Tuning a nanobody against a DUF2577 family protein

How do you hold a surface that mixes grease with charge? The site on this DUF2577 family protein from Bacillota has strand and loop residues in which isoleucine, leucine, proline and phenylalanine sit beside acidic side chains. Covering the hydrophobic groups is generally favorable, but stripping water from a carboxylate is costly unless it gets a polar partner in return.

The target sequence is: MAKLLDQIQNIIESYLEAKKLTESIVGTIEKTNPLIVKIDSKLPIDEDFIHVPSSIKIDSDDIGEKLLLLRVQNGQLFVVLDKY

The starting nanobody, numbered sequentially along the chain, is: QVQLQESGGGLVMTGGSLRLSCAVSGRTSDILGMAWFRQAPGKEREFVSGMLWKGPKTYSADSVKDRFTISRDKTKNTVYLQMNSLKPEDTAVYYCAATTLPIPVYNSDEELYAYWGQGTQVTVSS

Here is the predicted structure of the unmutated complex.
Amino acid sequence: MAKLLDQIQNIIESYLEAKKLTESIVGTIEKTNPLIVKIDSKLPIDEDFIHVPSSIKIDSDDIGEKLLLLRVQNGQLFVVLDKY
Amino acid sequence: QVQLQESGGGLVMTGGSLRLSCAVSGRTSDILGMAWFRQAPGKEREFVSGMLWKGPKTYSADSVKDRFTISRDKTKNTVYLQMNSLKPEDTAVYYCAATTLPIPVYNSDEELYAYWGQGTQVTVSS
């Protein structure tokens, strides 16, 4: 019984991680035109998966600066919330 | 799970053409990108070409840029690598790979690709 409970908890944890639930994430602007934002120091995000609201302007002066992102759609879209 | 099966490899003469296929099955809704890698005898596996699952953006490594083209048939869940003007140095095992991460089409980091086929041998003779 205790071993079964541990297995169920592991399954639930793995399921939740795989769902890539909505979460705020900090990314670093690596490149502009095209926009590349890096998260977790290793993962570059292609601009096709990033939405920049029209109220936010990103240009080459911002390279190396940080963005606050909202991860949505099971990790398939990142919405820029603000410059960080 | 996602399953990838390559086909279309074989022996071809220098200057010839070959088209590799990668049949993609299983839970394809999580796939965001596809790539081809290759491994020549005694060498590290290297990135060849990549594309976003939904297209149309693609990329091919400089060594094959004008000769190899990646594409996908949207109706068949099949990814292709068209290889033209083949050279002996293209001899390798070619692997199809899929990622569930939103990475650029040129990303060559193998660790970011979750699913791999078993490979298909391409041999280019003089």

All structures and binding outcomes here are computational estimates, and none has been measured.

Initially, the binder's CDR3 lies along the target's strand residues: L101 rests on L43, P102 on I45, F49 and F78, and P104 on I36, P44 and D46. P102 also makes a backbone-to-backbone hydrogen bond with target D46. In CDR2, L52 covers target D48 and F49, while K57 forms salt bridges with D46 and D48. In CDR1, L32 leans on target F49 and Q76, and S29 has a backbone hydrogen bond to Q76. Each round mutates the best design so far, and because mutations come in groups, explanations are inferences.

Round 1 tries S29→G/L52→Q/P102→E, which is predicted to diminish binding. The nanobody docks differently: G29 loses target Q76, Q52 only grazes it, and E102 brushes target K19 and N74. A carboxylate probably suits the hydrophobic patch under P102 poorly. The starting design stays.

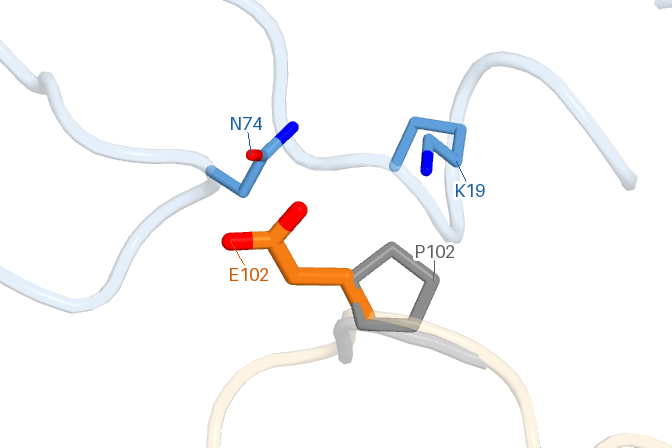
P102→E near target K19 and N74, with the old binder laid onto the new pose (old side chain gray, new orange, target residues blue). Each close-up shows one of several predicted models, with close polar atoms joined by dashes; a bond that most other predictions lack is treated as absent in the text.

In round 2, D30→G/P104→Y/Y106→I is predicted to diminish binding sharply, and no reliable arrangement emerges. D30 had no stable contact and Y106 only skimmed target I36, so suspicion falls on P104, whose compact ring both stiffens the loop and fits against target I36, P44 and D46.

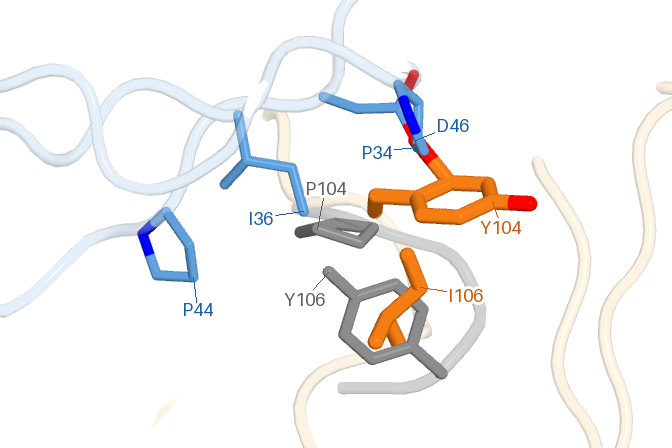
P104→Y and Y106→I with target P34, I36, P44 and D46.

Round 3 brings P102→G/I103→P/E110→P and a large predicted drop in binding, with the docking uncertain. Only P102 had substantial target contacts. Removing one proline and adding two changes which shapes CDR3 can adopt, possibly disturbing its backbone bond to target D46.

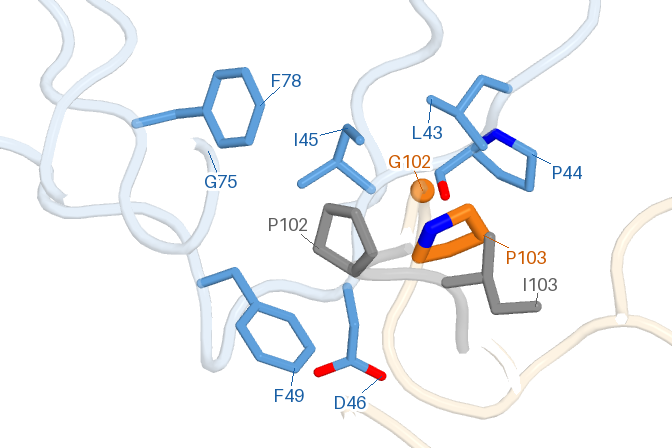
P102→G and I103→P laid onto the earlier pose, near target L43, P44, I45, D46 and F49.

With L32→M/L52→R/P102→M in round 4, predicted binding is diminished. All three original side chains touched target F49, and their longer, more flexible replacements give no dependable pose. Changing that whole cluster at once may be the trouble. The starting design still leads.

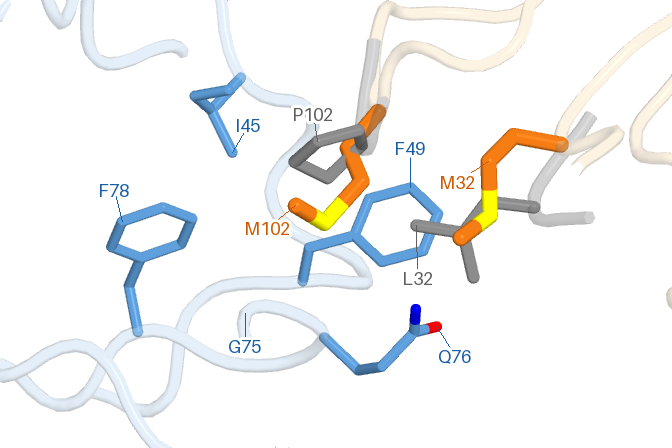
P102→M and L32→M with target I45, F49, Q76 and F78.

Round 5, M34→I/P102→G/E111→D, is predicted to boost binding. G102 gives up the proline's contacts with target I45, F49 and F78 but keeps the backbone bond to D46, and binder D30 gains a backbone hydrogen bond to target Q76. Positions 34 and 111 make no lasting contact before or after. Glycine may let the loop settle more comfortably, though it also appeared in round 3, so its company matters. This becomes the best design so far.

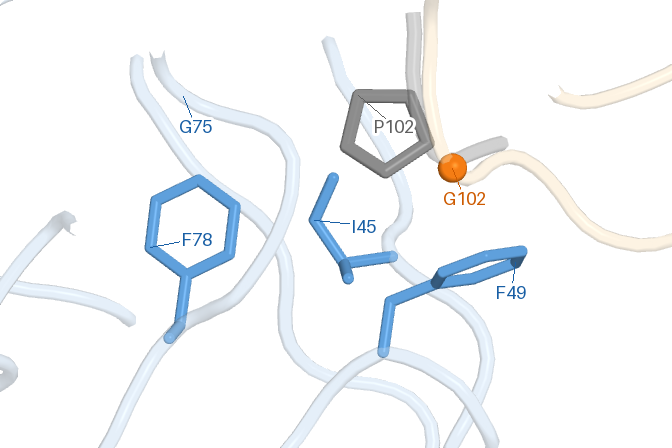
P102→G with target I45, F49, G75 and F78.

For round 6, L52→R/K54→N/N107→D boosts predicted binding. Where leucine lay against target D48 and F49, arginine forms salt bridges with D46 and D48 and still touches F49. That chemistry fits a charged patch beside an aromatic ring, although the same mutation did not rescue round 4. Position 54 stays clear of the target, 107 still grazes target P44, and binder L112 loses its packing against target L43. All three mutations are carried forward.

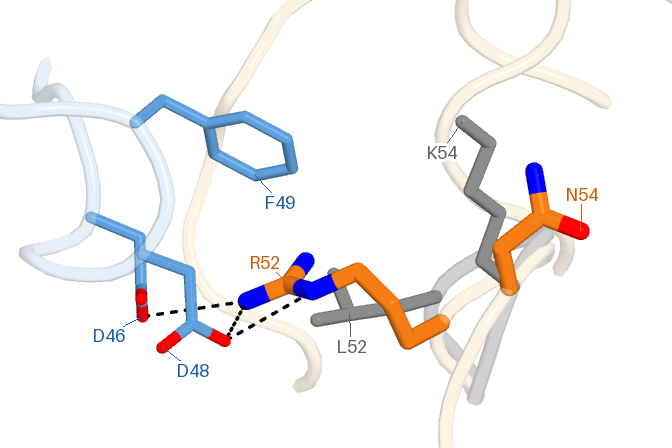
L52→R and K54→N with target D46, D48 and F49.

Round 7 tests L32→K/K57→R/L101→P, and binding is predicted to diminish greatly. No trustworthy complex results. Lysine puts charge where leucine met target F49 and Q76, proline replaces the leucine on target L43, and arginine changes the geometry available for bridging target D46 and D48. Any of these could contribute.

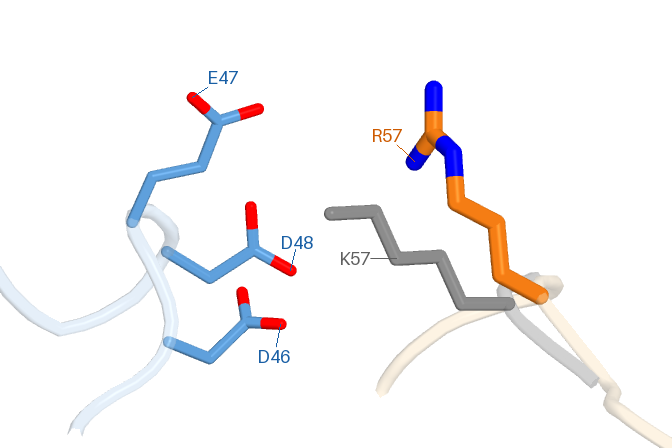
K57→R laid onto the earlier pose, beside target D46, E47 and D48.

A steep fall in predicted binding follows L32→F/I103→A/P104→Q in round 8. The placement is unreliable, but I103 had only light contacts to lose. Likelier causes are a bulkier ring beside target F49 and the loss of the proline resting on target P44 and D46.

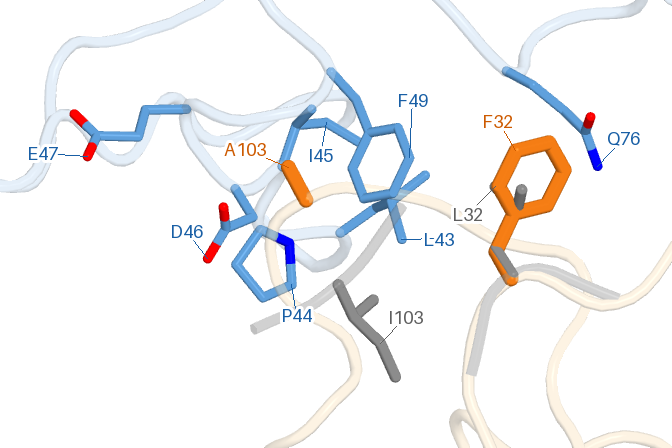
I103→A and L32→F laid onto the earlier pose, near target L43, P44, D46, F49 and Q76.

In round 9, R52→K/G102→D/P104→I strongly diminishes predicted binding and leaves the pose unresolved. All three original residues engaged target D46. Lysine keeps the charge at 52, but aspartate at 102 could bring a repelling charge near that acid, and the loop again loses its proline.

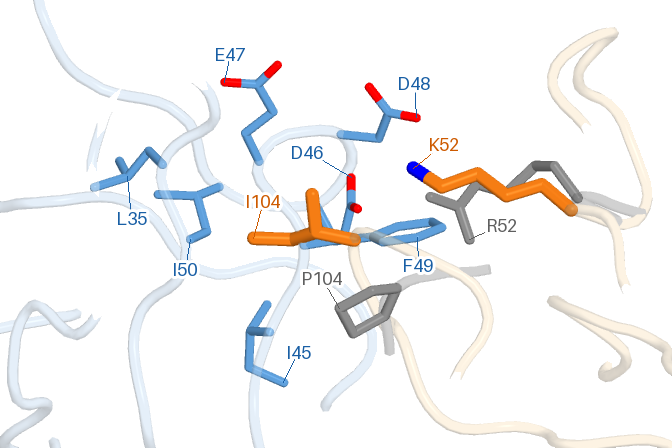
P104→I and R52→K laid onto the earlier pose, near target I45, D46, D48 and F49.

Round 10 makes L32→S/R52→Y/K57→Y, which is predicted to diminish binding. The salt bridges to target D46 and D48 vanish, S32 loses contact, and the nanobody docks another way. Y52 hydrogen-bonds to the backbone of target A18 and lies against K20. Y57 hydrogen-bonds to target R71 and nestles among K20, I39, L43, G75 and F78. These new contacts apparently do not repay the loss, and the round 6 design stands.

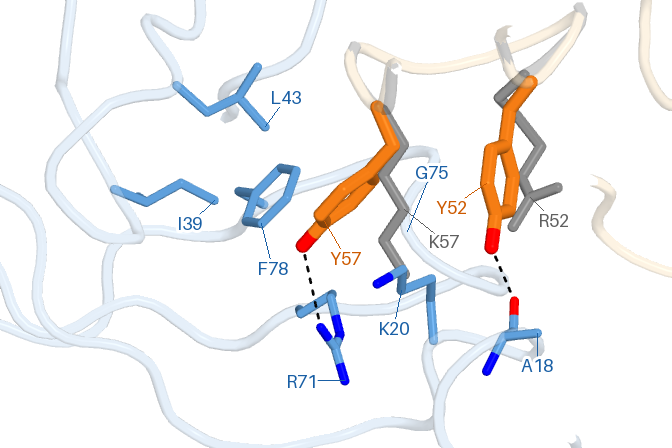
K57→Y and R52→Y with target A18, K20, L43, R71 and F78, the old binder laid onto the new pose.

Round 11's L32→F/G102→S/I103→T is predicted to diminish binding severely, with no convincing docking. Serine and threonine could in principle preserve the backbone bond from 102 to target D46, but they alter the loop's preferred shape. Phenylalanine may also fit less well than leucine against target F49 and Q76.

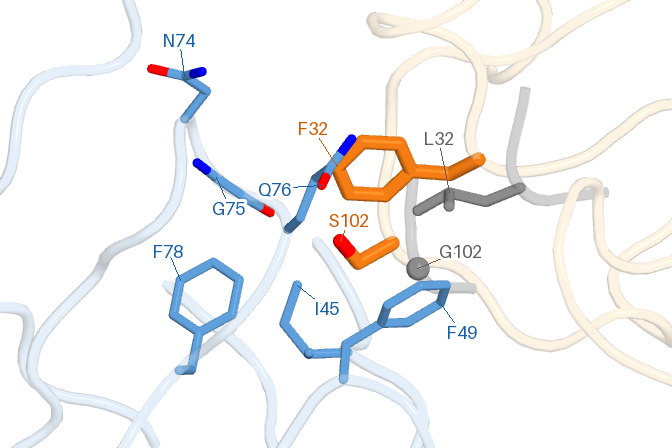
G102→S and L32→F with target I45, F49, Q76 and F78.

K57→I/I103→V/D107→S, in round 12, diminishes predicted binding. Isoleucine cannot replace the lysine's salt bridges to target D46 and D48, and merely brushes D48. V103 keeps the same light contacts as I103, and S107 loses only a glancing touch on target P44. The missing positive charge is the simplest explanation.

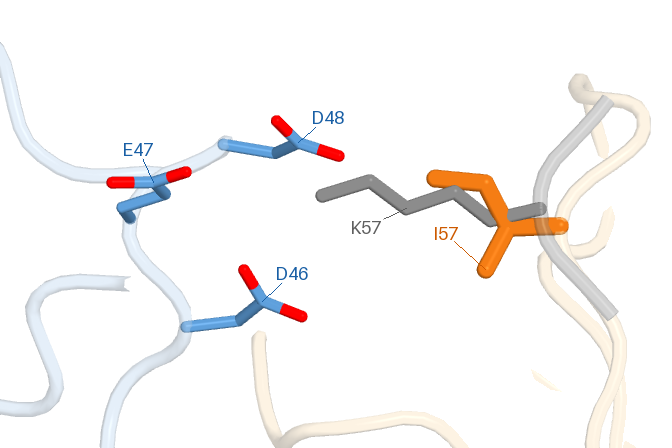
K57→I beside target D46, E47 and D48.

Round 13, L101→Y/I103→L/D107→Y, leaves predicted binding about the same. Y101 covers target L43 as leucine did, while L103 and Y107 sit more firmly on target P44. However, binder D30 and T100 lose their backbone hydrogen bonds to target Q76. Gains and losses may cancel, and the round 6 design remains the best so far.

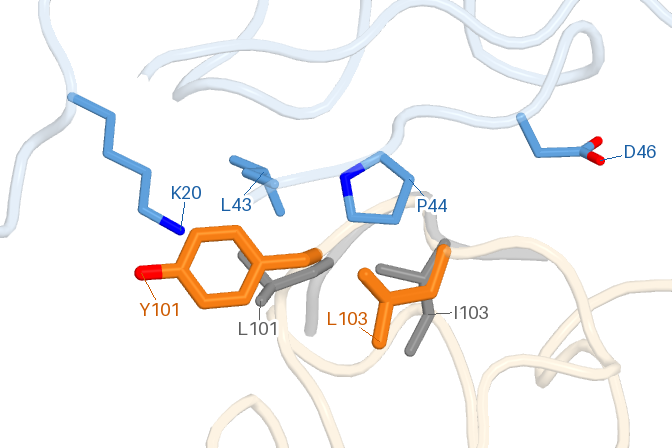
I103→L and L101→Y with target K20, L43, P44 and D46.

In round 14, L32→A/P104→L/D107→Y is predicted to diminish binding markedly, and the complex cannot be placed reliably. Y107 was tolerated in round 13, which points toward the other two. Alanine has little reach toward target F49 and Q76, and leucine lacks the backbone constraint of the proline on target P44 and D46.

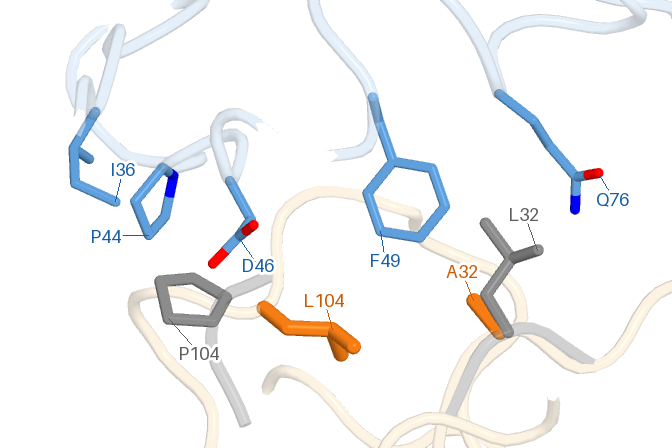
P104→L and L32→A laid onto the earlier pose, near target I36, P44, D46, F49 and Q76.

Predicted binding drops far with R52→M/G102→N/I103→Y in round 15, again without a credible pose. Methionine cannot form the arginine's salt bridges to target D46 and D48, and the two larger CDR3 side chains may crowd the stretch that bonds to the backbone of D46.

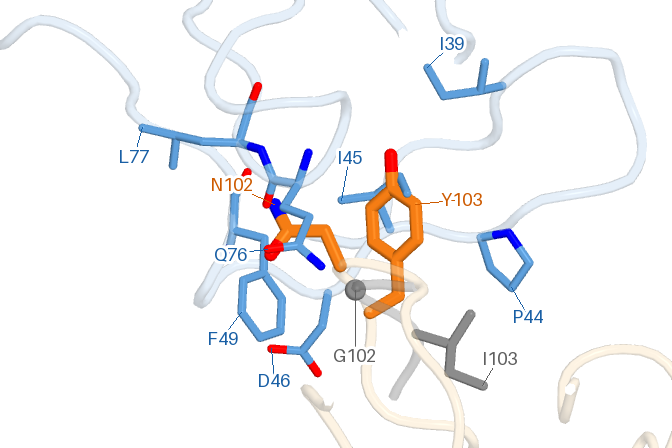
G102→N and I103→Y laid onto the earlier pose, near target P44, I45, D46 and F49.

Round 16 applies Y106→D/D107→T/A114→Q and is predicted to boost binding. Position 106 loses faint contacts with target K31 and I36, 107 loses its brush with target P44, and 114 stays out of contact. Meanwhile, binder I103 settles onto target P44. The mutated residues' own contacts do not explain the gain, which may come from loop shape. This is now the best design so far.

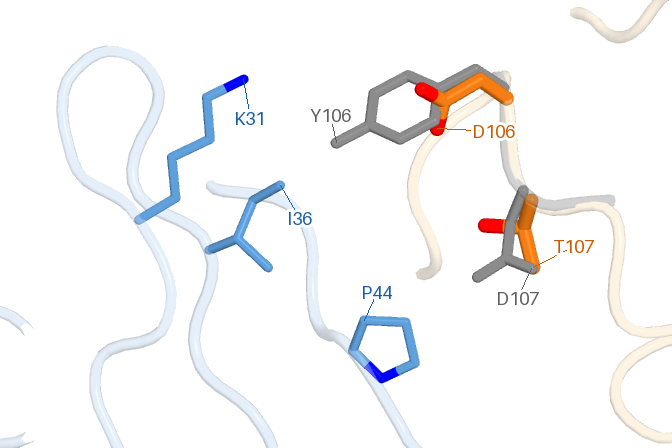
Y106→D and D107→T with target K31, I36 and P44.

For round 17, R52→Y/G102→Y/P104→N is predicted to diminish binding heavily. In a shifted pose, Y102 keeps the backbone bond to target D46, lies against L43, I45, F49 and F78, and hydrogen-bonds to the backbone of G75. Y52 trades salt bridges for a hydrogen bond to target D48, still touching F49. N104 gains a backbone hydrogen bond to target D46 but leaves I36 and P44.

Elsewhere, binder D30 swaps target Q76 for a salt bridge with K20, and binder N54 picks up Q76. Binder L32 loses Q76, and K57 loses its bridge to target D46. With both salt bridges to D46 gone, the extra packing seems poor compensation.

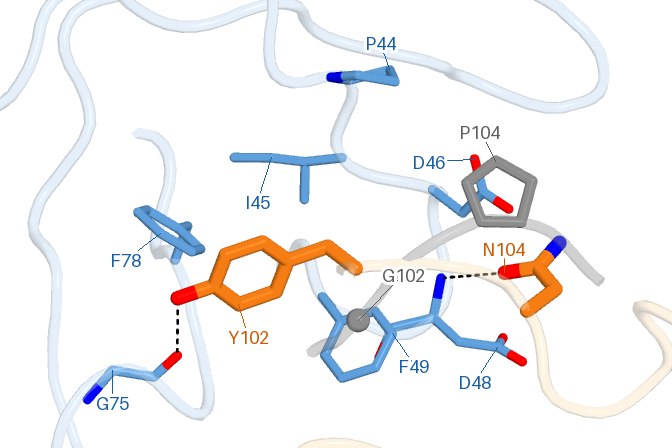
G102→Y and P104→N with target P44, I45, D46, F49, G75 and F78.

Round 18 uses R52→K/K57→R/I103→W, and predicted binding diminishes drastically, with the docking in doubt. The charges that faced target D46 and D48 are preserved, so charge alone is not enough. Their geometry may matter, or tryptophan may be too large where isoleucine met target P44.

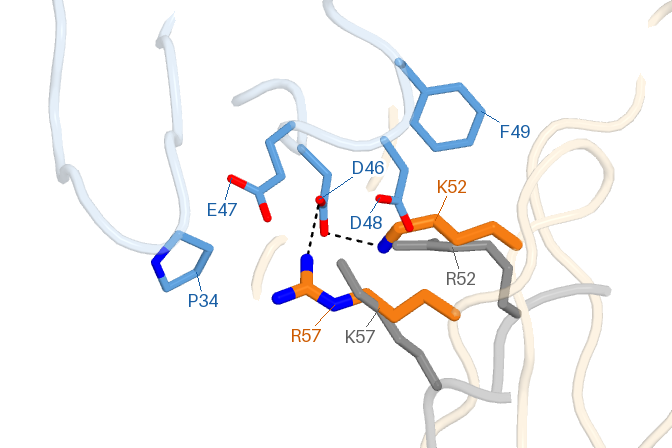
R52→K and K57→R with target D46, E47, D48 and F49.

In round 19, L32→F/P104→D/L112→A is predicted to diminish binding substantially and yields no reliable pose. L112 only skimmed target K42, L43 and P44. More plausibly, aspartate is unwelcome where proline touched target I36, P44 and the acidic D46, and phenylalanine again displaces the leucine on target F49 and Q76.

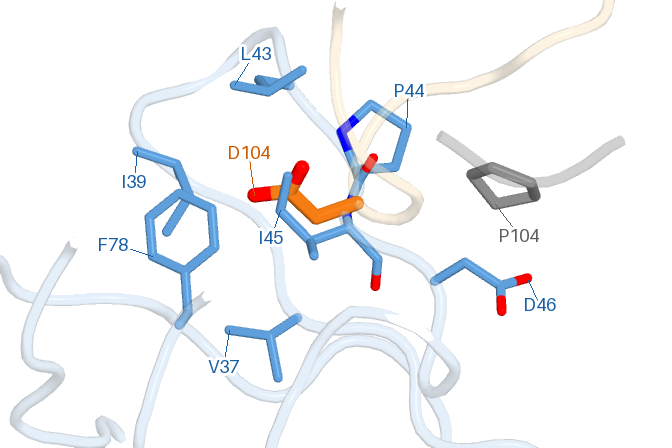
P104→D laid onto the earlier pose, near target L43, P44, I45 and D46.

The best design overall comes from round 16 and carries M34→I/L52→R/K54→N/P102→G/Y106→D/N107→T/E111→D/A114→Q. It is predicted to bind far better than the start, with moderate confidence in the modelled interface.

Its sequence is: QVQLQESGGGLVMTGGSLRLSCAVSGRTSDILGIAWFRQAPGKEREFVSGMRWNGPKTYSADSVKDRFTISRDKTKNTVYLQMNSLKPEDTAVYYCAATTLGIPVDTSDEDLYQYWGQGTQVTVSS

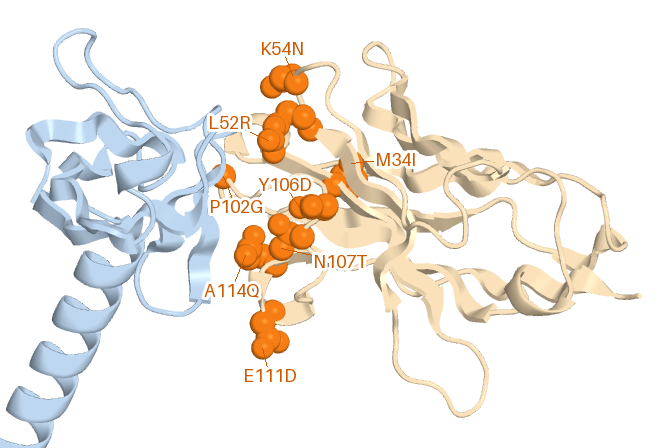
The final complex, with the target pale blue, the binder pale orange and side chains that differ from the start as orange spheres.

For this target, the predictions favor positive charge facing D46 and D48, supplied by binder R52 and K57, with the arginine also covering target F49. They favor a compact CDR3 along the target's strand: glycine at 102 bonding to the backbone of D46, proline at 104 against I36, P44 and D46, and hydrophobic residues at 101 and 103 on L43 and P44. Those two allow some variation, since tyrosine and leucine were tolerated there. Binder L32 is favored against target F49 and Q76, alongside backbone hydrogen bonds from binder D30 and T100 to Q76.

The predictions disfavor removing or swapping the two positive residues, adding a side chain to G102, and replacing L32 or P104. Every variant that did so fared worse, though always with other mutations present. Peripheral positions such as 106 and 107 offer more freedom, and extra aromatic contact is not favored when it costs the salt bridges.